# Designing a minibinder against an OsmC-like protein

The target was an OsmC-like protein from Bacillales, possibly a single domain of it. The site was largely helical, mixing nonpolar and polar side chains, and a 74-residue minibinder met it through its first and third helices. All structures and binding changes described here are computational predictions, not experimental observations.

Target sequence: MAHLKTVWNGSTKGNGTITGDKMDTPIAIPTVSGGSGDGANPTDLLAASAASCYAMTLIALTAARNLPVIGLVMTTEAVNSKDKGLKIIHYPEVSLPESATEEEIKFVERAFNTADMGCHIGNLLKRADAEIKIEGKISLE

Starting binder, the first lead: SENVSLEEMLDAVEDFQDVLNKFGSINPKLAEKARRVIAEFIRLAEDGKADREEIVRVFEKVKDLFTQFMRDFV

Predicted complex (target, then binder):
């Protein structure tokens, strides 16, 4: 169960926070809308939720096969516009050792897609007509 | 992006089975239900007489169970 407290100080140029036991996030209206820009906006927070869910789903898939994953670095881009709605792109980069087999590499390549299918936050957003795209990459170290 | 090939469906089902095999104890009842729907999907996918609409409909049930399981997991 999530317990969050939202505090806002001032008018639209003001600032706020969202706090909980595991979260402490500044929030603000973006500068393009006349706000301070000194915090996350709702699209930022929505993208962060989608990103964490996708990353954890991908890690679970690799763990289920005991793959030798060294690490995951991922960037996420999100745009929420009147014309195109919510669009999210995840750029996961999975690192494997140079000794990784062709089979292990191929599994990670397909796991980028399977993680999208199993991402519960992403699937919730797709029901609200969001578009989610995955641009996966594998690095050998 | 909306068109999923049978190969892609089978791959996703196999990957979900791997997750259930390793992490299914977090929700044993959901894992058991998911295994039954997966078995139905595999039976239809191996049956040369099942039409694509039926295969896709059961695959969507598998995806829903995968989503539910991941919601409990992460």
């Amino acid at each position: 169960m999530a317990h969050l407290k939202t505090v806002w100080n001032g008018s639209t140029k003001g600032n706020g926070t969202i706090t909980g036991d595991k979260m402490d996030t500044p929030i603000a209206i973006p500068t393009v809308s006349g706000g301070s820009g000194d915090g996350a906006n709702p699209t930022d927070l929505l993208a962060a939720s989608a990103a964490s869910c996708y990353a954890m789903t991908l890690i679970a898939l690799t763990a289920a096969r005991n793959l030798p994953v060294i690490g995951l670095v991922m960037t996420t881009e999100a745009v929420n516009s009147k014309d195109k709605g919510l669009k999210i792109i995840h750029y996961p980069e999975v690192s494997l050792p140079e000794s990784a087999t062709e089979e292990e590499i191929k599994f990670v390549e397909r796991a980028f897609n399977t993680a999208d299918m199993g991402c519960h936050i992403g699937n919730l957003l797709k029901r609200a007509d969001a578009e989610i795209k995955i641009e996966g990459k594998i690095s050998l170290e | 992006s909306e068109n999923v090939s049978l190969e892609e469906m089978l791959d996703a089902v196999e990957d979900f089975q791997d997750v259930l095999n390793k992490f299914g104890s977090i929700n044993p009842k959901l894992a058991e239900k998911a295994r039954r729907v997966i078995a139905e999907f595999i039976r239809l996918a191996e049956d040369g007489k099942a039409d694509r609409e039926e295969i896709v409909r059961v695959f969507e049930k598998v995806k829903d169970l995968f989503t539910q399981f991941m919601r409990d997991f992460v």

## Helix 1 and the opposite helix 3

Round 1 made Asp15Glu/Phe59His/Arg71Asn. The binder's Asp15 had formed salt bridges with target Arg65 and Arg110 and touched Phe107 and Thr114; Phe59 lay against target Met117, and Arg71 against target His120. The variant ranked far worse. Asn71 hydrogen-bonded to His120, but Glu15 lost Arg65 and His59 left Met117, either of which could have been costly.

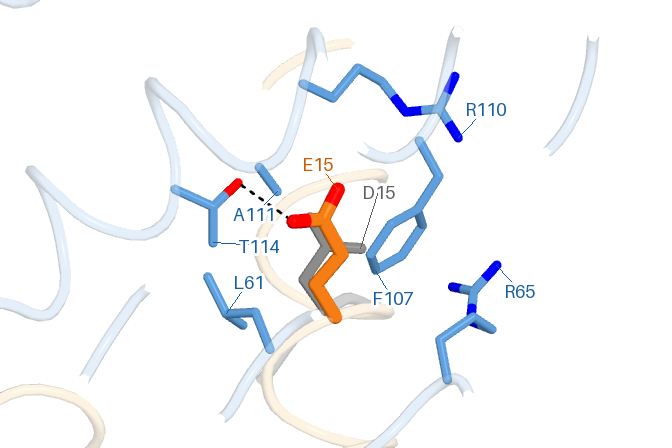
Asp15Glu near target Arg65, Phe107, Arg110 and Thr114, with the old side chain gray, the new one orange and target residues blue. Only one of the repeated predictions is pictured each time, with dashes for its possible hydrogen bonds; the text counts only contacts that most of the models share.

Round 2 tried Asp15Arg/Phe66Tyr/Phe73Tyr, replacing the same aspartate and the phenylalanines that met target Thr114, Met117 and Gly118 (Phe66) and Ala60 (Phe73). Predicted affinity fell sharply. Both tyrosines kept those contacts, whereas Arg15 gave up the salt bridges and sat near target Arg65, suggesting charge repulsion.

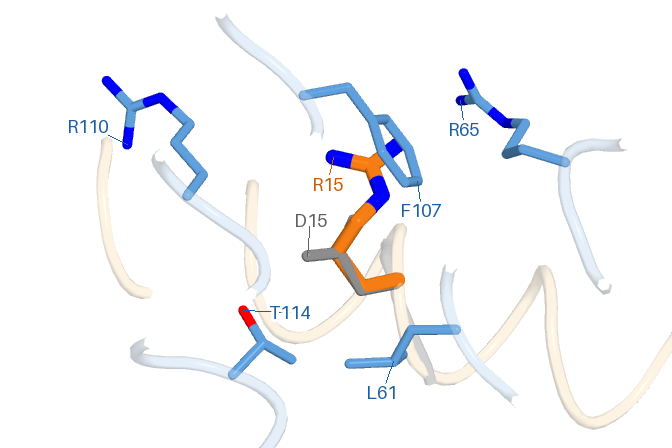
Asp15Arg beside target Arg65 and Arg110.

In round 3, Ala12Glu/Phe59Arg altered binder residues that both touched target Met117. The design ranked worse. Glu12 stayed in contact, Arg59 did not, and the binder's Asp11 and Glu14 lost their salt bridges. Charged groups probably made poor partners for the nonpolar methionine.

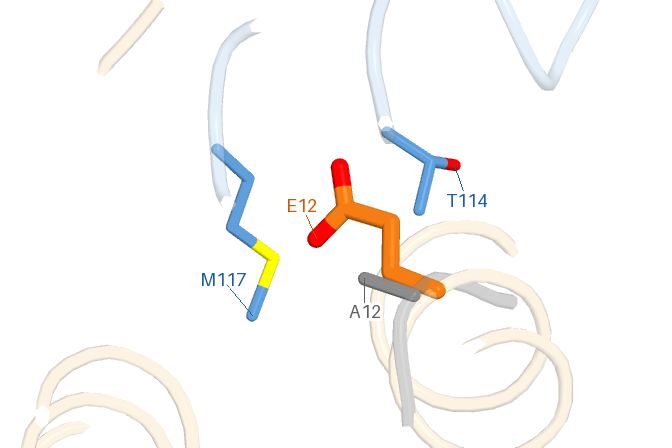
Ala12Glu near target Thr114 and Met117.

Round 4 brought Val4Leu/Phe66Pro. Binder Val4 had only grazed target Met117, while Phe66 covered Thr114 through Gly118. By the model, binding became much less likely. Leu4 reached Met117, but Pro66 merely brushed target Thr57. Proline removed the ring and a backbone hydrogen-bond donor, plausibly disturbing helix 3.

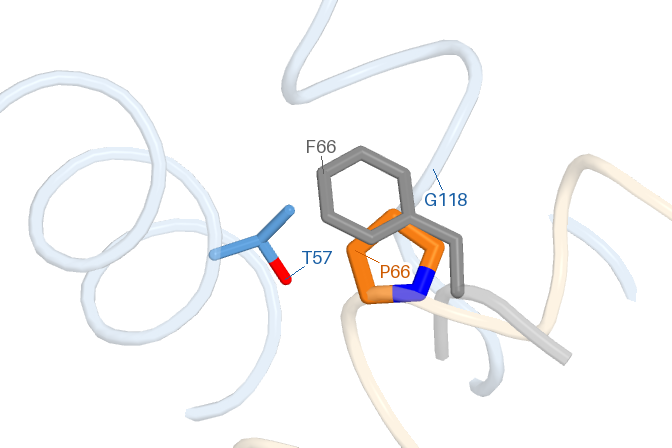
Phe66Pro near target Thr57 and Gly118, with the old binder laid onto the new pose.

Round 5, Val19Met/Phe66Tyr, revisited that ring along with binder Val19, which rested on target Leu61. The ranking was essentially unchanged. Met19 spread to target Ala60 and Ala64, and Tyr66 hydrogen-bonded to the backbone of Thr114. Tyrosine thus seemed tolerable, pointing further toward Arg15 as the trouble in round 2.

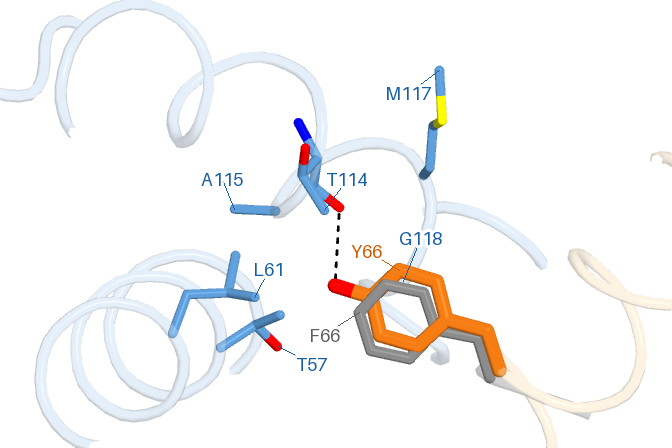
Phe66Tyr among target Leu61, Thr114, Met117 and Gly118.

## The C-terminal end and the face of helix 1

Round 6 made Thr67Val/Val74Gln. The binder's Thr67 had touched target His120 and hydrogen-bonded to Asn123, while its terminal Val74 touched only target Met56. Predicted affinity rose, and this became the current lead. Val67 packed against target Gly118, His120 and Asn123. Gln74 retained Met56 and hydrogen-bonded to Thr57, His120 and the Cys53 backbone. Its amide may have anchored the chain end, though the changes were not tested separately.

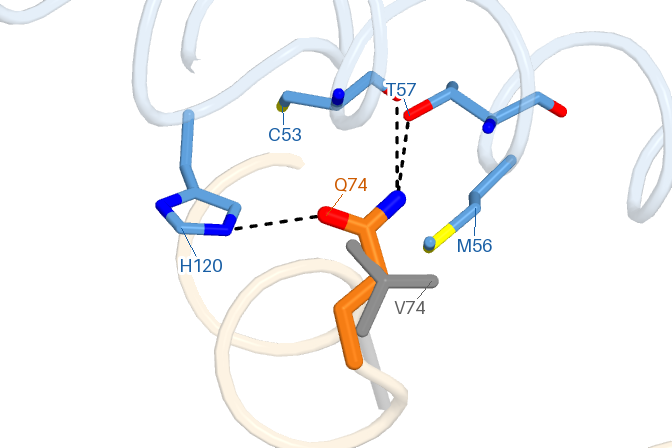
Val74Gln among target Cys53, Met56, Thr57 and His120.

Round 7 combined Asp15Met/Lys61Glu/Phe73Leu. In the current lead, Asp15 contacted target Phe107, Arg110 and Thr114, binder Lys61 had no stable partner, and Phe73 touched target Ala60. The variant ranked better, and all three changes were carried forward. Met15 nestled among target Leu61, Phe107, Arg110, Ala111 and Thr114, while Glu61 stayed off the interface and Leu73 hardly reached Ala60. The likeliest explanation was that a flexible, nonpolar chain suited this pocket more than a carboxylate did, even at the price of a salt bridge.

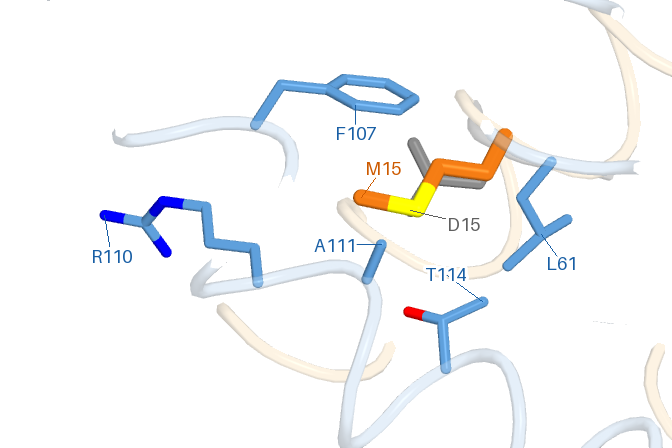
Asp15Met among target Leu61, Phe107, Arg110, Ala111 and Thr114.

## Helix 2 and the rim

Round 8 tested Lys29Glu/Ala45Val/Arg71Ala. The first two positions lay on binder helix 2 without lasting target contacts, and Arg71 leaned on target His120. Predicted affinity held about level. Ala71 still touched His120 and helix 2 remained uninvolved, so the arginine's charge appeared dispensable.

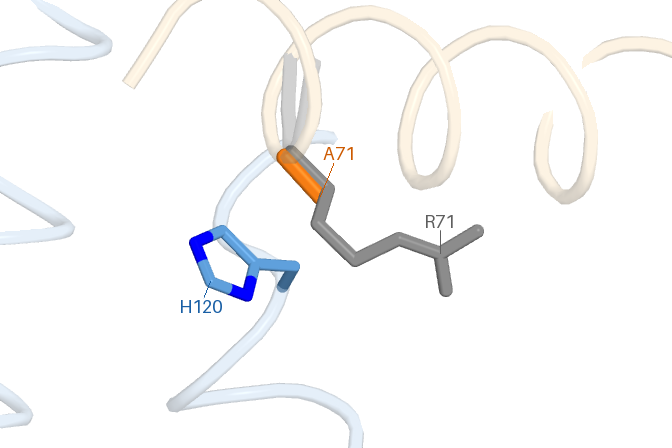
Arg71Ala beside target His120.

Round 9 made Glu8Gln/Leu73Tyr, where binder Glu8 had hydrogen-bonded to target Asn113 and Leu73 had skimmed Ala60. The design ranked about the same. Gln8 lost the hydrogen bond and Tyr73 restored packing on Ala60; either both effects were small or they cancelled.

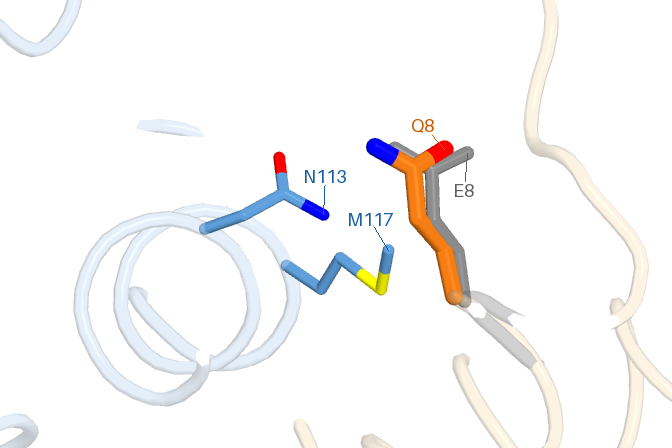
Glu8Gln near target Asn113 and Met117.

## Around target Leu61

In round 10, Val19Glu/Phe66Met replaced binder residues that both packed against target Leu61, with Phe66 also spanning Thr114, Met117 and Gly118. The variant was predicted to bind worse. Met66 kept only Met117 and Gly118. Glu19 hydrogen-bonded to the Leu61 backbone but placed a charge among nonpolar side chains, which, like losing the ring, was probably unfavorable.

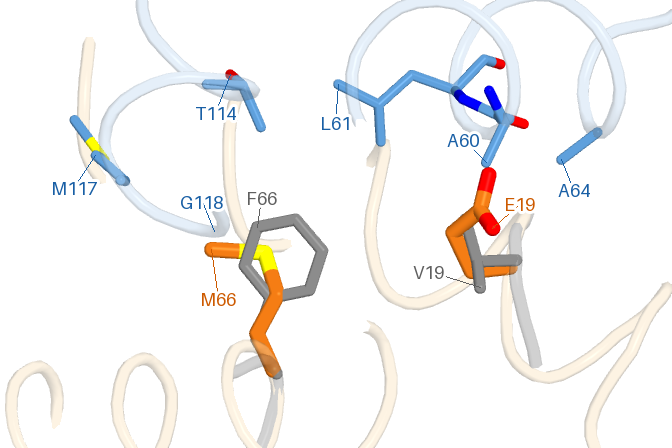
Phe66Met and Val19Glu near target Ala60, Leu61, Ala64, Thr114, Met117 and Gly118.

Round 11 tried Met15Glu/Met70Thr, exchanging the binder methionines that occupied the target's Phe107 pocket and touched its Thr57, respectively. Predicted affinity dropped steeply. Glu15 formed a salt bridge with target Arg110 but lost Leu61 and Ala111, and Thr70 shifted to target Gly118. The salt bridge apparently could not repay the lost packing.

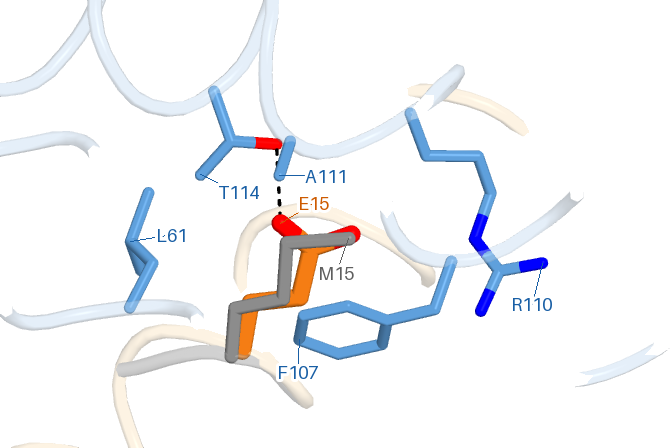
Met15Glu among target Leu61, Phe107, Arg110, Ala111 and Thr114.

Round 12 introduced Asp18Val/Val19Asp/Arg71His. Binder Asp18 had touched target Ala64 and paired with Arg65, Val19 had met Leu61, and Arg71 had met His120. The result ranked far worse. The model could not place this binder reliably, leaving no contacts to interpret. Removing an acid beside arginine while adding one beside leucine was a plausible cause.

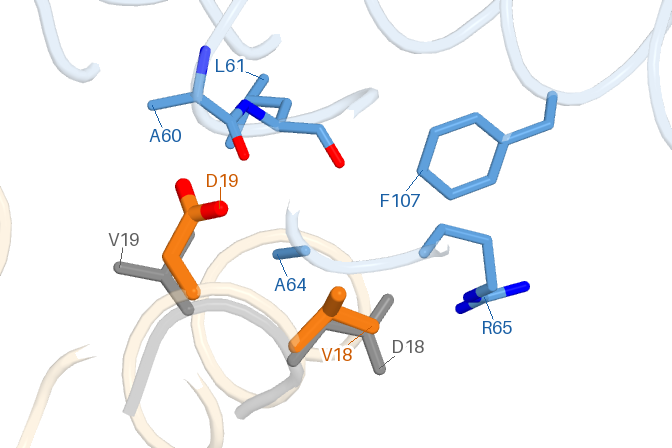
Asp18Val and Val19Asp near target Leu61, Ala64 and Arg65, with the variant laid onto the earlier design's pose.

## Beside the target's arginines

Round 13 made Asp11Ser/Ala12Leu/Arg71Glu. The binder's Asp11 had paired with target Arg110, Ala12 had grazed Thr114 and Met117, and Arg71 lay on His120. The ranking barely moved. Ser11 hydrogen-bonded to Arg110, Leu12 packed on Thr114 and Met117, and Glu71 kept His120. These positions seemed accommodating, even to reversed charge at 71.

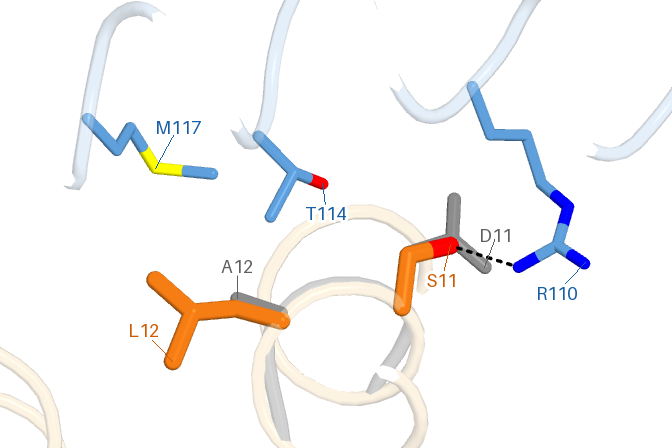
Asp11Ser and Ala12Leu near target Arg110, Thr114 and Met117.

Round 14, Glu14Arg/Val19Gln/Arg71Glu, changed binder residues that contacted target Arg65, Leu61 and His120, in that order. By the model, this design was less likely to bind. Arg14 lost the salt bridge to Arg65, and Gln19 hydrogen-bonded to the target's Ala60 backbone. Since Glu71 had just been tolerated, the lost charge pair or the polar group beside Leu61 was the more probable cause.

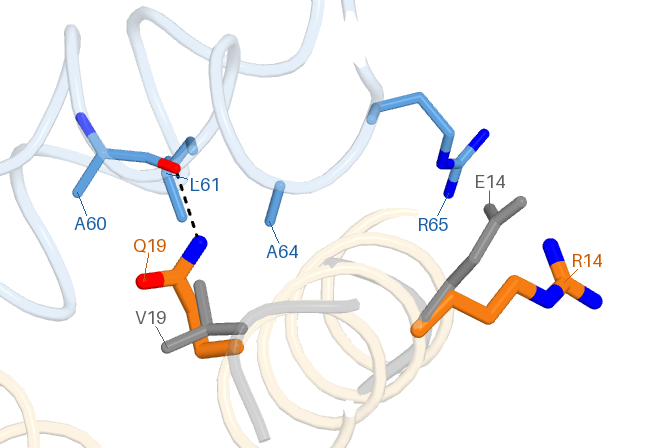
Val19Gln and Glu14Arg near target Ala60, Leu61, Ala64 and Arg65.

## The Phe107 pocket and the flanking contacts

Round 15 made Met15Pro/Met70Trp/Gln74His. Binder Met15 had filled the pocket, Met70 had touched target Thr57, and Gln74 had hydrogen-bonded to Cys53, Thr57 and His120. The variant was predicted to bind far worse. No trustworthy arrangement emerged, so contacts offered no explanation; proline may have distorted helix 1, or tryptophan crowded the interface.

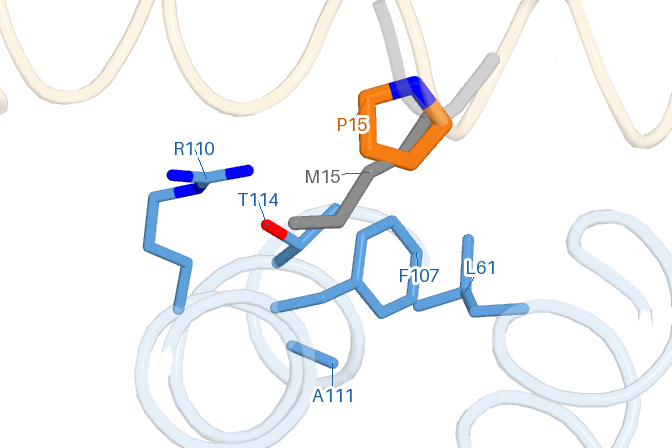
Met15Pro near target Leu61, Phe107 and Thr114.

Round 16 tried Met15Ile/Lys22Thr/Lys63Met. Besides the pocket methionine, this replaced binder Lys22, which hydrogen-bonded to target Asn66 and the Ala63 backbone, and binder Lys63, which touched target Met117. Predicted affinity fell a long way. Met63 kept its contact, but Ile15 missed target Arg110 and Ala111, and Thr22 reached only Ala64. Both shorter, branched side chains may have fitted poorly.

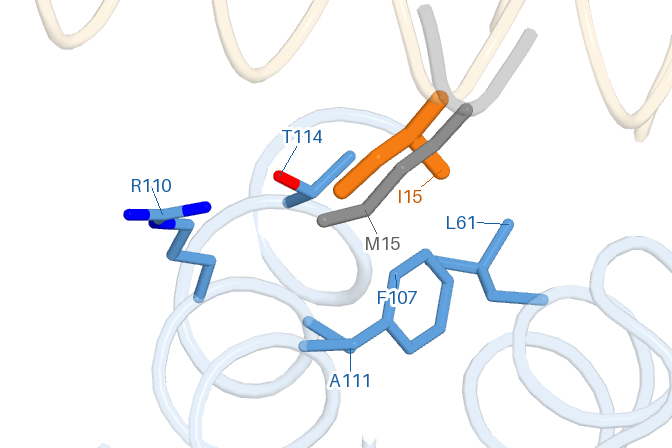
Met15Ile among target Leu61, Phe107, Arg110, Ala111 and Thr114.

In round 17, Lys22Ala/Val67Tyr/Leu73Trp changed that same Lys22, plus binder Val67, against target Gly118 and His120, and Leu73, near target Ala60. The design ranked far worse. Ala22 touched only Ala64, Tyr67 traded Gly118 for Asn123, and Trp73 lay on Ala60. The lysine's missing hydrogen bonds or the added bulk could explain the fall.

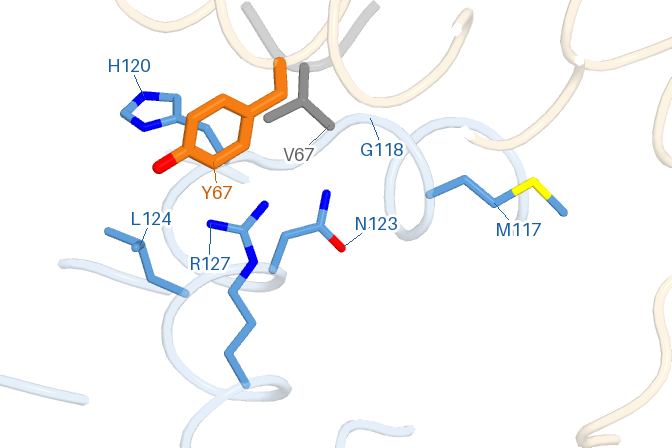
Val67Tyr near target Gly118, His120 and Asn123.

Round 18 made Met15Gly/Glu32Ala/Gln74Val, altering the binder's pocket residue, a helix 2 position without stable contacts, and the terminal hydrogen-bonding glutamine. It was predicted to bind worse. Gly15 left the pocket nearly empty and Val74 kept only target Met56, both plausible costs. The contacts did not explain why this was milder than round 16.

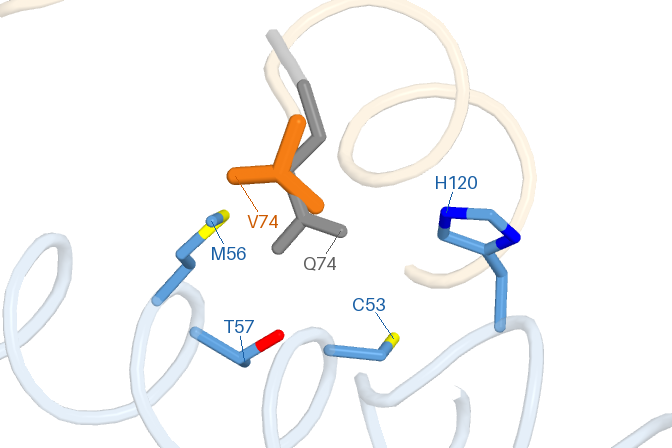
Gln74Val near target Cys53, Met56, Thr57 and His120.

## The whole interface

The best design came from round 7. It carried Asp15Met/Lys61Glu/Thr67Val/Phe73Leu/Val74Gln, ranked far better than the start and had a confidently predicted interface.

Final sequence: SENVSLEEMLDAVEMFQDVLNKFGSINPKLAEKARRVIAEFIRLAEDGKADREEIVRVFEEVKDLFVQFMRDLQ

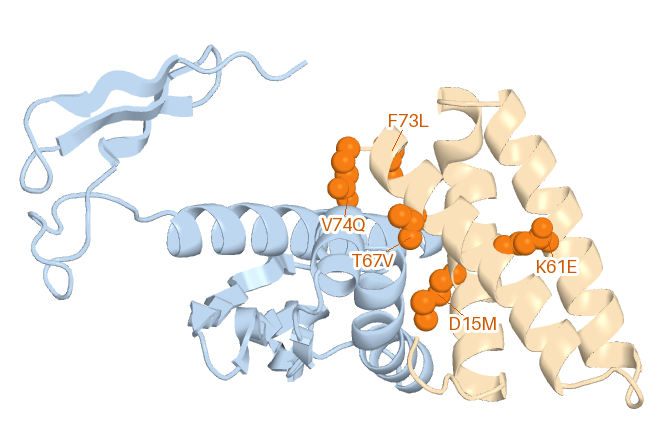
The final complex, with the target pale blue, the binder pale orange and side chains that differ from the start as orange spheres.

Because changes came in groups, the preferences at single positions remain inferences. The predictions favor a nonpolar center: methionine at binder position 15 between target Leu61, Phe107 and Thr114, valine or methionine at 19 against Leu61, and an aromatic ring at 66 over Thr114, Met117 and Gly118. The binder's Phe59, Val67 and Met70 extend that packing.

Around this center, they favor acids at binder 14 and 18 facing target Arg65, lysine at 22 reaching target Ala63 and Asn66, and glutamine at 74 bonding to target Cys53, Thr57 and His120. Binder positions 8, 11, 71 and 73 appear more forgiving. The predictions disfavor proline in the contact helices, positive charge facing the target's arginines, polar groups at binder 19 or 59, and charged or shortened side chains in place of Met15.